# Changing a minibinder against a DUF4082 domain

The target is a DUF4082 domain-containing protein from Flavobacteriaceae.

Target sequence: MKAQKLIKALLLLAIVLSSCSKKDDDIITEIPSQYPMKSLIESGYIGLQNTMVDWEFIKEVGYRFKTFKSGSITSLGIRIPNNGEYRVTLFNADTEEVLVTKYITSTSGLLSYEEIDPINIQSGVAYFVSVNTNNFYTFNDSGNTIFPVEIGDVLITNSGSSTGNNINQLMPSLGSNTYFIGMVDVKFKASN

Starting binder sequence: MSEADKEFIRFLLGIAKGIEVPLEDFKQEREEAGDDDNEALNAYFSAMEAVSEMKRQLRALLAQ

The two are predicted to dock like this:
Amino acid sequence: MKAQKLIKALLLLAIVLSSCSKKDDDIITEIPSQYPMKSLIESGYIGLQNTMVDWEFIKEVGYRFKTFKSGSITSLGIRIPNNGEYRVTLFNADTEEVLVTKYITSTSGLLSYEEIDPINIQSGVAYFVSVNTNNFYTFNDSGNTIFPVEIGDVLITNSGSSTGNNINQLMPSLGSNTYFIGMVDVKFKASN
Amino acid sequence: MSEADKEFIRFLLGIAKGIEVPLEDFKQEREEAGDDDNEALNAYFSAMEAVSEMKRQLRALLAQ
């Protein structure tokens, strides 16, 4: 090993040894973002061999969730079978207040994410994320309960869907613990 | 396939689309009653899947 590589190694070690806990805190502050729906699909908890639904009525479809940590939502995402632009909404689930609206283009049934201005969310508070669409994937595990489910710092409590031809931005009120409906996602970044 | 056959398949497709209306009415009635019933929502989605598959198959026949 050349003397220059040894000197660089010793300098790196000295920097690490001279660092205080606050520099370690800077390294820790790079908390990876979480994608609860993408993670459930990748883990196989929600199967990719979903039934495709193509319906005459446009609906709000998605899920209710809480987080175990406060943080922010920095992107919204969809996976919709048909190409198109779709309205995605994040609600406070208790008040039904619209926190953000984003139109996201779906192409070839792939996962698509769009950045948003970060929305602060509080641990233990219920939120609902939905997409307005007449076509979507569903998943059912032979009638077995699939919600509530915990993935990372996120608890998804149930899925939900509006009724009729609902082009209005209305939060679904009826939930399912056995059907996943619509592939909609958030990018969650915990504060700490 | 004859034009008469295609007309009959289009008729069946219209019936399948028509079934969506009472399905949505069923779900809406449960929501208006404040009924948090997973079985009702599951039955609704199971029926939606069946009707959606029927429409897909009928459309595939028309495309031949």
């Amino acid at each position: 090993m050349k003397a220059q590589k040894l000197i660089k190694a010793l300098l790196l070690l000295a920097i690490v040894l001279s660092s205080c806990s606050k520099k370690d805190d800077d390294i820790i502050t790079e908390i990876p973002s979480q994608y609860p729906m993408k993670s459930l699909i990748e883990s196989g908890y929600i199967g990719l061999q979903n039934t495709m639904v193509d319906w005459e009525f446009i609906k709000e479809v998605g899920y209710r969730f809480k987080t175990f940590k406060s943080g922010s939502i920095t992107s919204l995402g969809i996976r919709i079978p048909n190409n198109g632009e779709y309205r995605v909404t994040l609600f406070n689930a208790d008040t039904e207040e619209v926190l953000v609206t984003k139109y996201i283009t779906s192409t070839s049934g792939l996962l698509s994410y769009e950045e948003i201005d970060p929305i602060n969310i509080q641990s233990g508070v219920a939120y609902f994320v939905s997409v307005n669409t007449n076509n979507f994937y569903t998943f059912n595990d032979s009638g077995n309960t699939i919600f509530p489910v915990e993935i990372g710092d996120v608890l998804i409590t149930n899925s939900g869907s509006s009724t009729g031809n609902n082009i209005n931005q209305l939060m679904p009120s009826l939930g399912s613990n056995t059907y996943f409906i619509g592939m909609v996602d958030v990018k969650f970044k915990a504060s700490n | 396939m004859s034009e008469a056959d295609k007309e009959f398949i289009r008729f069946l497709l219209g019936i399948a689309k028509g079934i969506e209306v009472p399905l949505e009415d069923f779900k809406q009635e449960r929501e208006e009653a404040g009924d948090d019933d997973n079985e009702a929502l599951n039955a609704y989605f199971s029926a939606m899947e069946a009707v959606s598959e029927m429409k897909r198959q009928l459309r595939a026949l028309l495309a031949q």

All structures and binding effects described here are computed, and none is measured.

## Design 1: M48W

Each design is made from the best one so far, called the parent, which at first is the starting binder. Met48, on the binder's second helix, lies against the target's Val53, Trp55, Lys59 and Phe136. In which direction does M48W shift affinity?

Prediction: Downward; affinity likely drops. Tryptophan keeps the other partners but loses Val53, while binder Glu20 and Glu24 slip away from target Phe57 and Gly164, respectively. The rigid ring probably fits this site less well than flexible methionine and disturbs the neighbouring helix. Met48 stays.

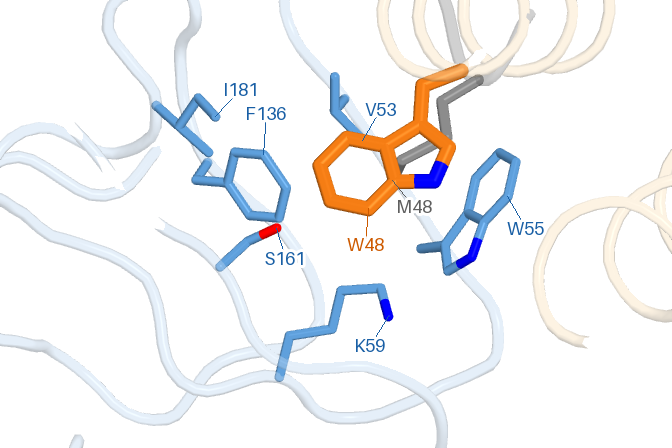
M48W near target Val53, Trp55, Lys59 and Phe136, with the old side chain in gray, the new one in orange and target residues in blue. Throughout, dashed lines are the polar contacts of just the one model drawn; only those that persist from model to model count as bonds in the text.

## Design 2: K55Y

Lys55, on the binder's second helix, hydrogen-bonds to the backbone of target Asp54 and forms a salt bridge with target Glu56. Does K55Y favour binding or disfavour it?

Prediction: It strongly disfavours it. The binder can no longer be placed reliably on the target. Tyrosine has no positive charge to offer this acidic patch, which plausibly explains the loss. The change is dropped.

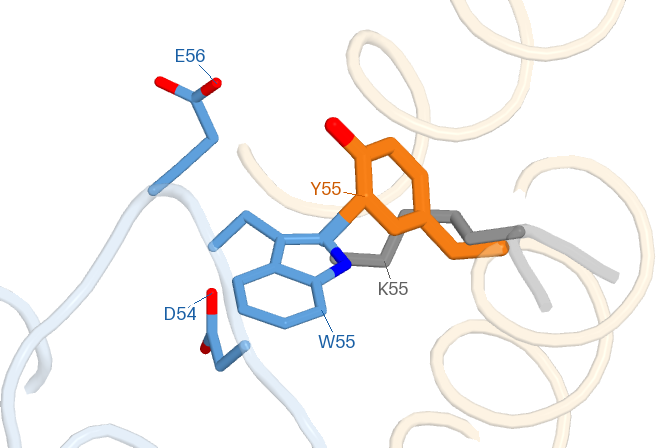
K55Y beside target Asp54, Trp55 and Glu56.

## Design 3: E20M+L41M

Glu20, on the binder's first helix, rests against target Trp55, Glu56 and Phe57. It hydrogen-bonds to the Glu56 backbone, although the two acidic side chains are close. Binder Leu41, on the second helix, touches target Leu174. Does the E20M+L41M variant outperform the parent at binding?

Prediction: No, it underperforms by a wide margin. No dependable arrangement of the complex emerges. Methionine at 20 removes a possible charge repulsion but also gives up a good hydrogen-bond acceptor. That may matter, though the effect of L41M cannot be separated from it. Neither change is kept.

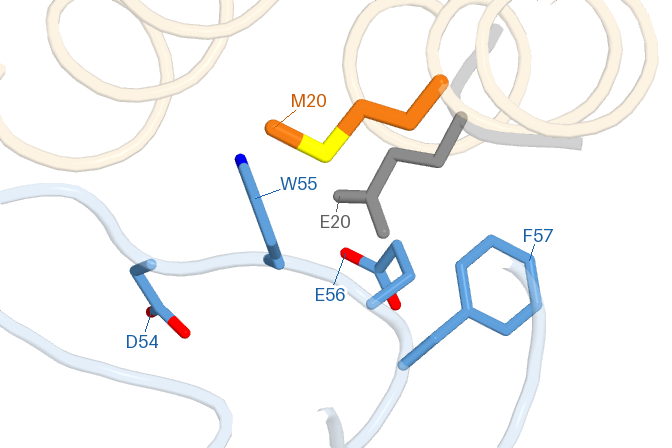
E20M beside target Trp55, Glu56 and Phe57.

## Design 4: E24L

Glu24, on the binder's first helix, hydrogen-bonds to target Trp55 and the Gly164 backbone, forms a salt bridge with Lys59, and touches Phe57. Which way does E24L move affinity?

Prediction: Downward; affinity likely falls steeply. The binder's position becomes uncertain. Leucine could in principle lie against an aromatic ring, but it can make neither the hydrogen bonds nor the salt bridge, so the site appears to need the carboxylate. Glu24 stays.

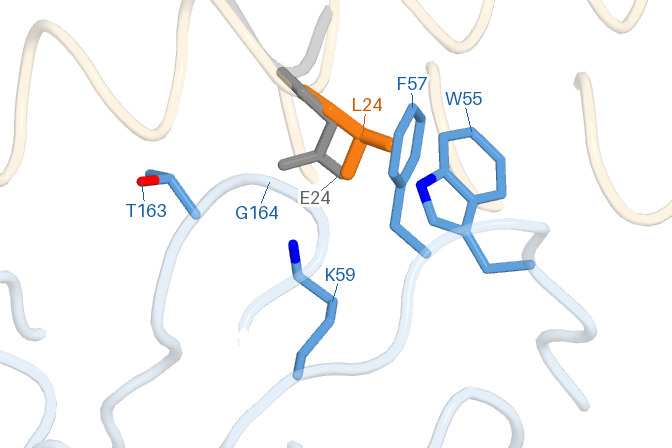
E24L, overlaid on the parent's pose, among target Trp55, Phe57, Lys59 and Gly164.

## Design 5: N42E+K55L

On the binder's second helix, Asn42 hydrogen-bonds to target Ser176 and Thr178 and touches Tyr179. Binder Lys55 engages target Asp54 and Glu56. Is binding favoured or disfavoured by N42E+K55L?

Prediction: Strongly disfavoured. The model finds no trustworthy binding mode. As in design 2, the positive charge at 55 is gone, which may be enough. Glutamate at 42 is also longer than asparagine and lacks its hydrogen-bond donor, so either change could contribute. Both are discarded.

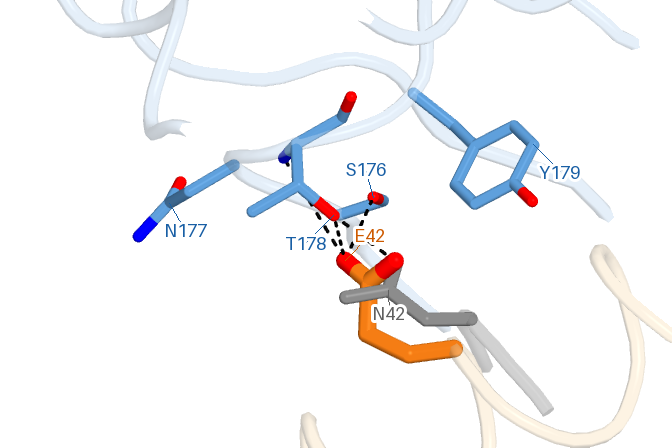
N42E next to target Ser176, Thr178 and Tyr179.

## Design 6: K27V+V51R

Lys27, on the binder's first helix, hydrogen-bonds to the backbone of target Ser161 and Ser162 and lies along Thr163 and Leu174. Binder Val51, on the second helix, touches target Trp55. Does K27V+V51R bind better than the parent?

Prediction: No, it underperforms. Its placement on the target is unresolved, so there are no new contacts to interpret. A long, charged arginine may crowd Trp55 where a compact valine fits, but the pair does not isolate that effect. The parent stands.

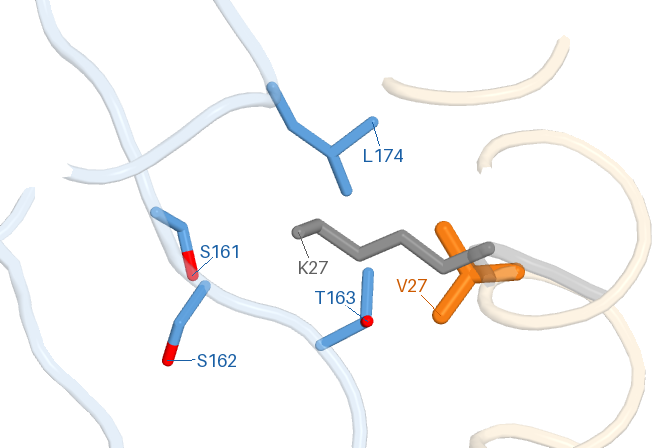
K27V near target Ser161, Ser162, Thr163 and Leu174.

## Design 7: E20W+N42L

Binder Glu20 meets the target loop from Trp55 to Phe57, and binder Asn42 hydrogen-bonds to target Ser176 and Thr178. Predict the direction in which E20W+N42L shifts affinity.

Prediction: Downward; affinity likely drops a long way. The complex has no well-defined geometry. Both changes put hydrophobic side chains where polar ones make hydrogen bonds, and the added nonpolar surface apparently does not compensate. Their separate shares are unknown, and neither is carried forward.

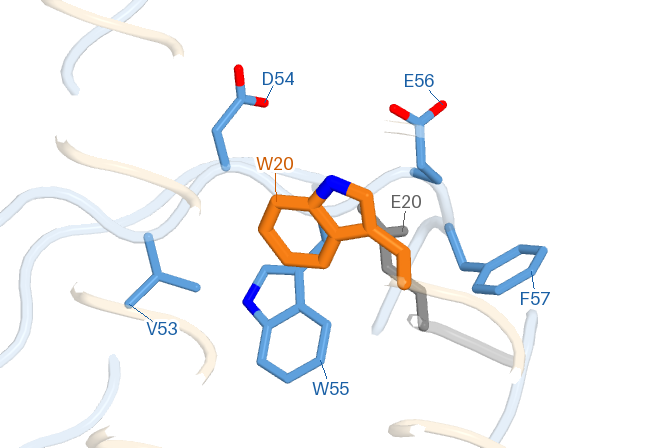
E20W alongside target Trp55, Glu56 and Phe57.

## Design 8: F45Y+R56D

On the binder's second helix, Phe45 sits against target Tyr179 and Ile181, while Arg56 hydrogen-bonds to the backbone of target Met52. Does F45Y+R56D help binding or hinder it?

Prediction: It hinders it greatly. The binder lacks a reliable docked position. Tyrosine only adds a hydroxyl, whereas aspartate shortens the side chain at 56 and reverses its charge near the target's acidic Asp54. R56D is therefore the likelier cause, although this design alone cannot establish that. The parent is retained.

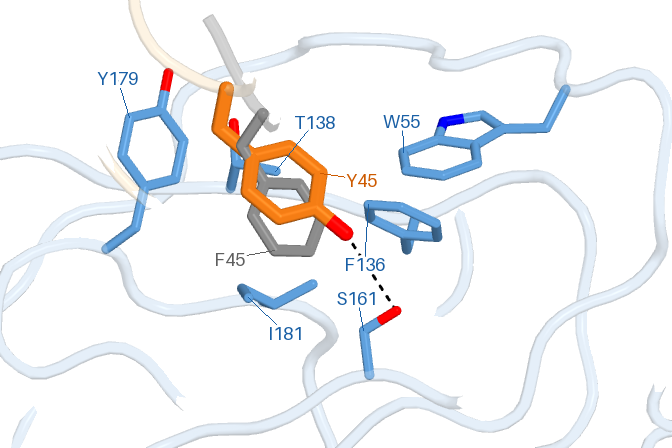
F45Y among target Phe136, Ser161, Tyr179 and Ile181.

## Design 9: E20Q

Binder Glu20 hydrogen-bonds to the backbone of target Glu56 while sitting near that residue's negative charge. Glutamine has nearly the same shape and is neutral. Does the E20Q variant outperform the parent?

Prediction: No, it falls far short. Even this conservative change leaves the binding mode undetermined. Because it is made alone, it points to the carboxylate itself, perhaps as a stronger acceptor for the backbone hydrogen bond. The nearby like charge is evidently a poor reason to replace Glu20, which stays.

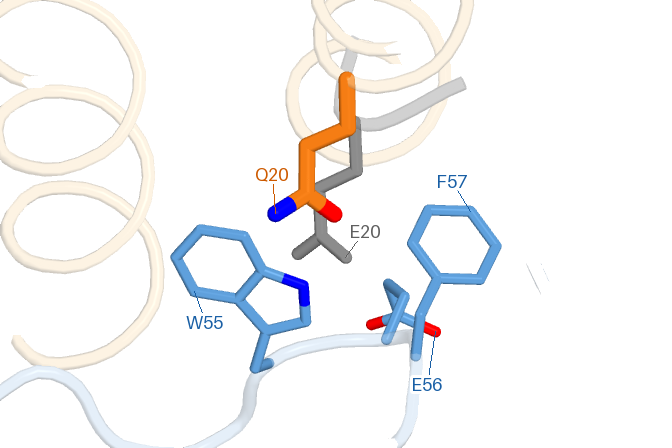
E20Q at target Trp55, Glu56 and Phe57.

## Design 10: K27I+S52D

Binder Lys27 reaches target Ser161, Ser162, Thr163 and Leu174. Ser52, on the binder's second helix, touches target Val53 and hydrogen-bonds to the Asp54 backbone. In which direction does K27I+S52D shift affinity?

Prediction: Neither direction; affinity is likely about the same. Ile27 touches only Leu174, while Asp52 preserves serine's interactions and adds contact with Asp54. Binder Glu31 gains target Ser162, but binder Glu24 and Gln28 lose target Gly164 and Thr163, respectively. The lysine's hydrogen bonds seem dispensable, unless the two changes offset each other. The parent remains.

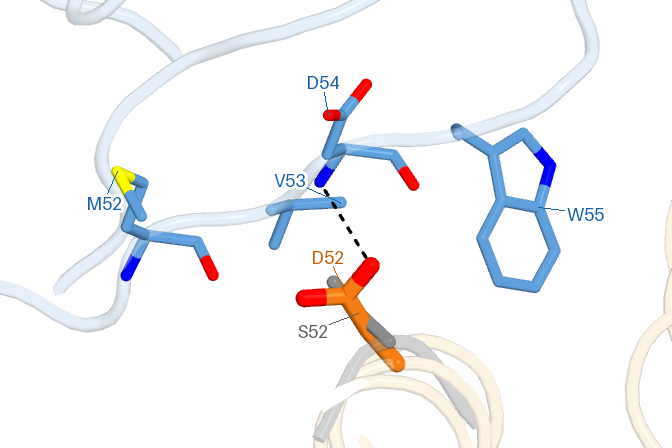
S52D beside target Val53 and Asp54.

## Design 11: L41S

Binder Leu41 makes a hydrophobic contact with target Leu174. Does L41S favour binding or disfavour it?

Prediction: It disfavours it. Serine gains a hydrogen bond to the backbone of target Gly175 but gives up Leu174. Binder Glu24 also loses touch with target Gly164, as does binder Glu49 with target Tyr179. An exposed hydrogen bond, which must compete with water, is probably a poor trade for the close fit of two leucines. Leu41 stays.

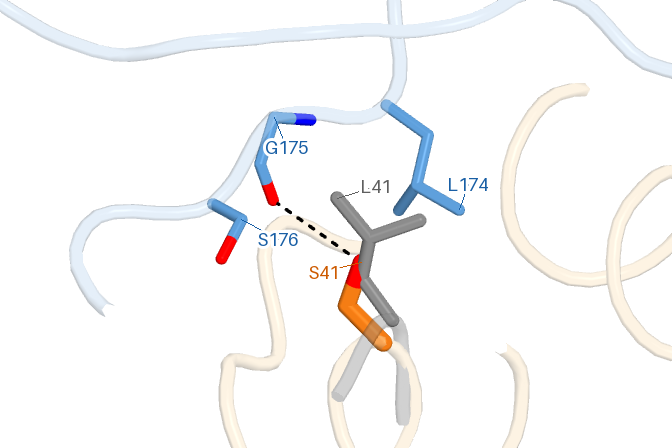
L41S near target Leu174, Gly175 and Ser176.

## Design 12: E20K+E31T

On the binder's first helix, Glu20 lies near the negative charge of target Glu56, and Glu31 touches target Thr163 and Leu174. Is E20K+E31T a better binder than the parent?

Prediction: No, it underperforms badly. No convincing complex forms in the model. Lysine might seem a natural partner for Glu56, but it cannot accept the backbone hydrogen bond, and every design lacking Glu20 fares poorly. The shorter Thr31 may add to the loss. Neither change is kept.

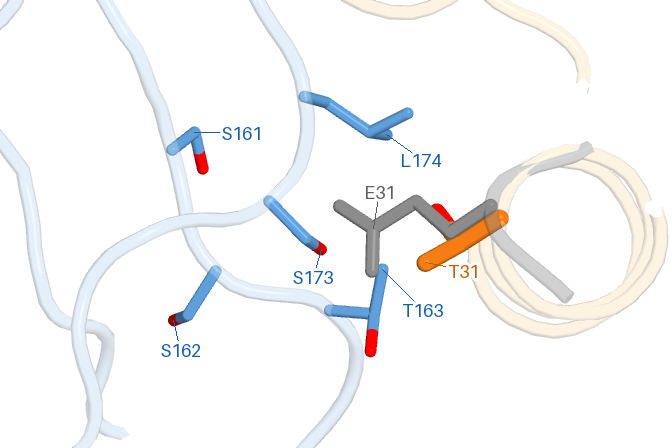
E31T near target Thr163, Ser173 and Leu174.

## Design 13: K27G

Binder Lys27 stretches past target Thr163 and Leu174 to hydrogen-bond with the backbone of Ser161 and Ser162. Glycine has no side chain. Which way does K27G shift affinity?

Prediction: Upward; affinity likely rises a great deal. Gly27 only grazes Thr163, and binder Gln28 loses that partner, but other binder residues gain. Glu24 now lies against target Trp55, Tyr44 reaches target Leu174, and Glu49 hydrogen-bonds to target Tyr179.

Removing the side chain probably lets the helices settle more snugly on the target. Valine and isoleucine retain bulk here, which may be why the designs containing them show no gain, though each has a second change. K27G becomes the parent.

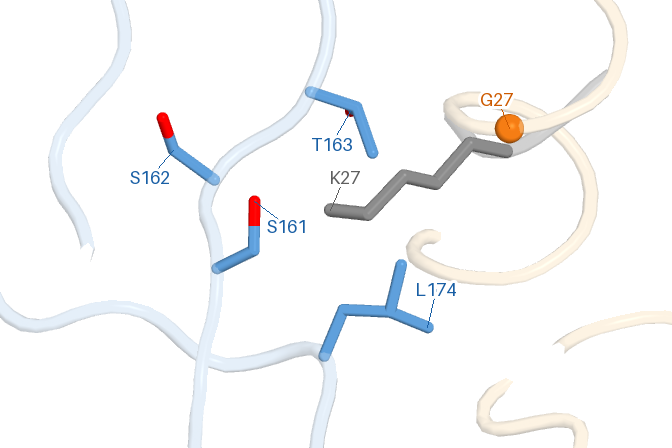
K27G facing target Ser161, Ser162, Thr163 and Leu174.

## Design 14: L23V+N38Q

Leu23, on the binder's first helix, touches target Trp55. Asn38, on the second helix, makes no consistent target contact in the current parent. Is binding favoured or disfavoured by L23V+N38Q?

Prediction: Favoured. Val23 keeps the Trp55 contact, and Gln38 rests against target Asn177 while hydrogen-bonding to the backbone of Gly175 and Asn177. Glutamine's extra methylene plausibly gives the amide enough reach, although the smaller valine may also contribute. Both changes join K27G in the new parent.

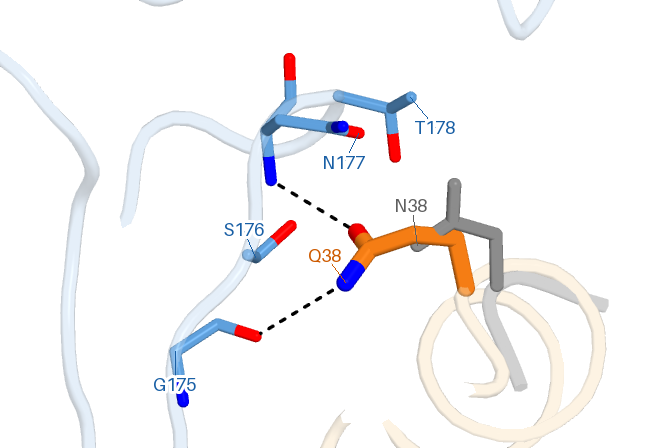
N38Q beside target Gly175, Ser176 and Asn177.

## Design 15: F45Y+E53Q

In this parent, binder Phe45 touches target Ser161, Tyr179 and Ile181. Binder Glu53, also on the second helix, has no lasting target contact. Does the F45Y+E53Q variant outperform the parent?

Prediction: No, they perform about alike. Tyr45 keeps the ring's contacts and adds a hydrogen bond to Ser161, Gln53 still finds no regular partner, and binder Glu49 loses target Thr51. Tyrosine thus appears tolerated, which supports suspicion of R56D in design 8, though the parents differ. Neither change is adopted.

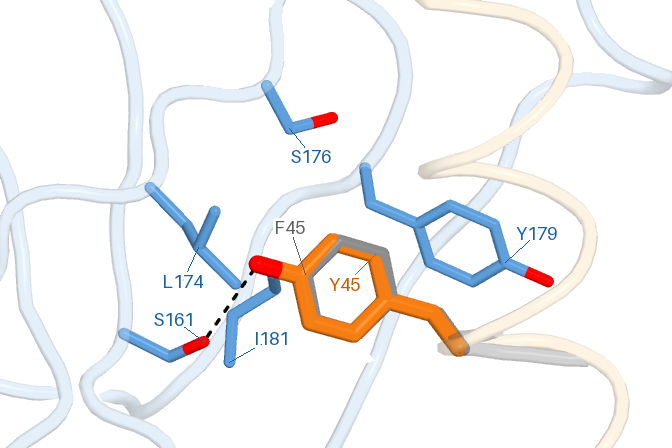
F45Y among target Ser161, Tyr179 and Ile181.

## The best design

Design 14 is the best overall. It carries L23V+K27G+N38Q and is predicted to bind far better than the starting binder, with a confidently modelled interface.

Final binder sequence: MSEADKEFIRFLLGIAKGIEVPVEDFGQEREEAGDDDQEALNAYFSAMEAVSEMKRQLRALLAQ

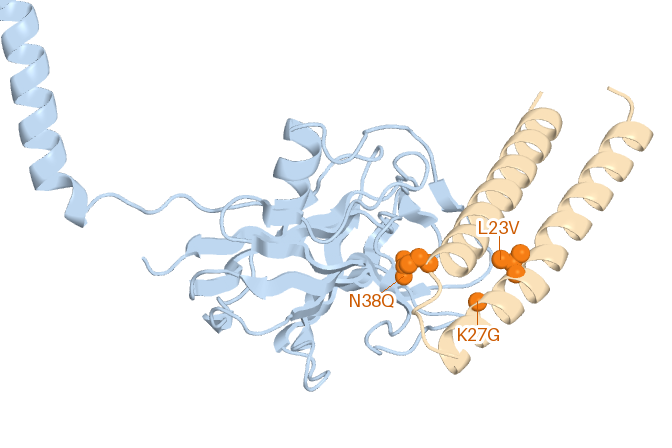
The whole final complex, with the target in pale blue, the binder in pale orange and the side chains that differ from the start as orange spheres.

## What this target wants from a binder

The predictions favour glutamate at binder positions 20 and 24, where it serves the target's Trp55 to Phe57 loop and, from 24, Lys59 and Gly164. They also favour lysine at 55, facing target Asp54 and Glu56. Binder Arg59 pairs with the same acidic residues, though it is never varied.

For nonpolar contacts, they favour flexible methionine at binder position 48, leucine at 41 against target Leu174, and phenylalanine or tyrosine at 45 against target Tyr179 and Ile181. Valines at 23 and 51 sit against target Trp55. Glycine is preferred at 27, apparently because it leaves room. Amides at 38 and 42 suit the target's Gly175 to Thr178 stretch, though that evidence comes from paired changes.

The predictions argue against removing the charges at binder positions 20, 24 and 55, putting tryptophan at 48, or trading Leu41 for a small polar residue. Less certainly, they disfavour arginine at 51 and aspartate at 56.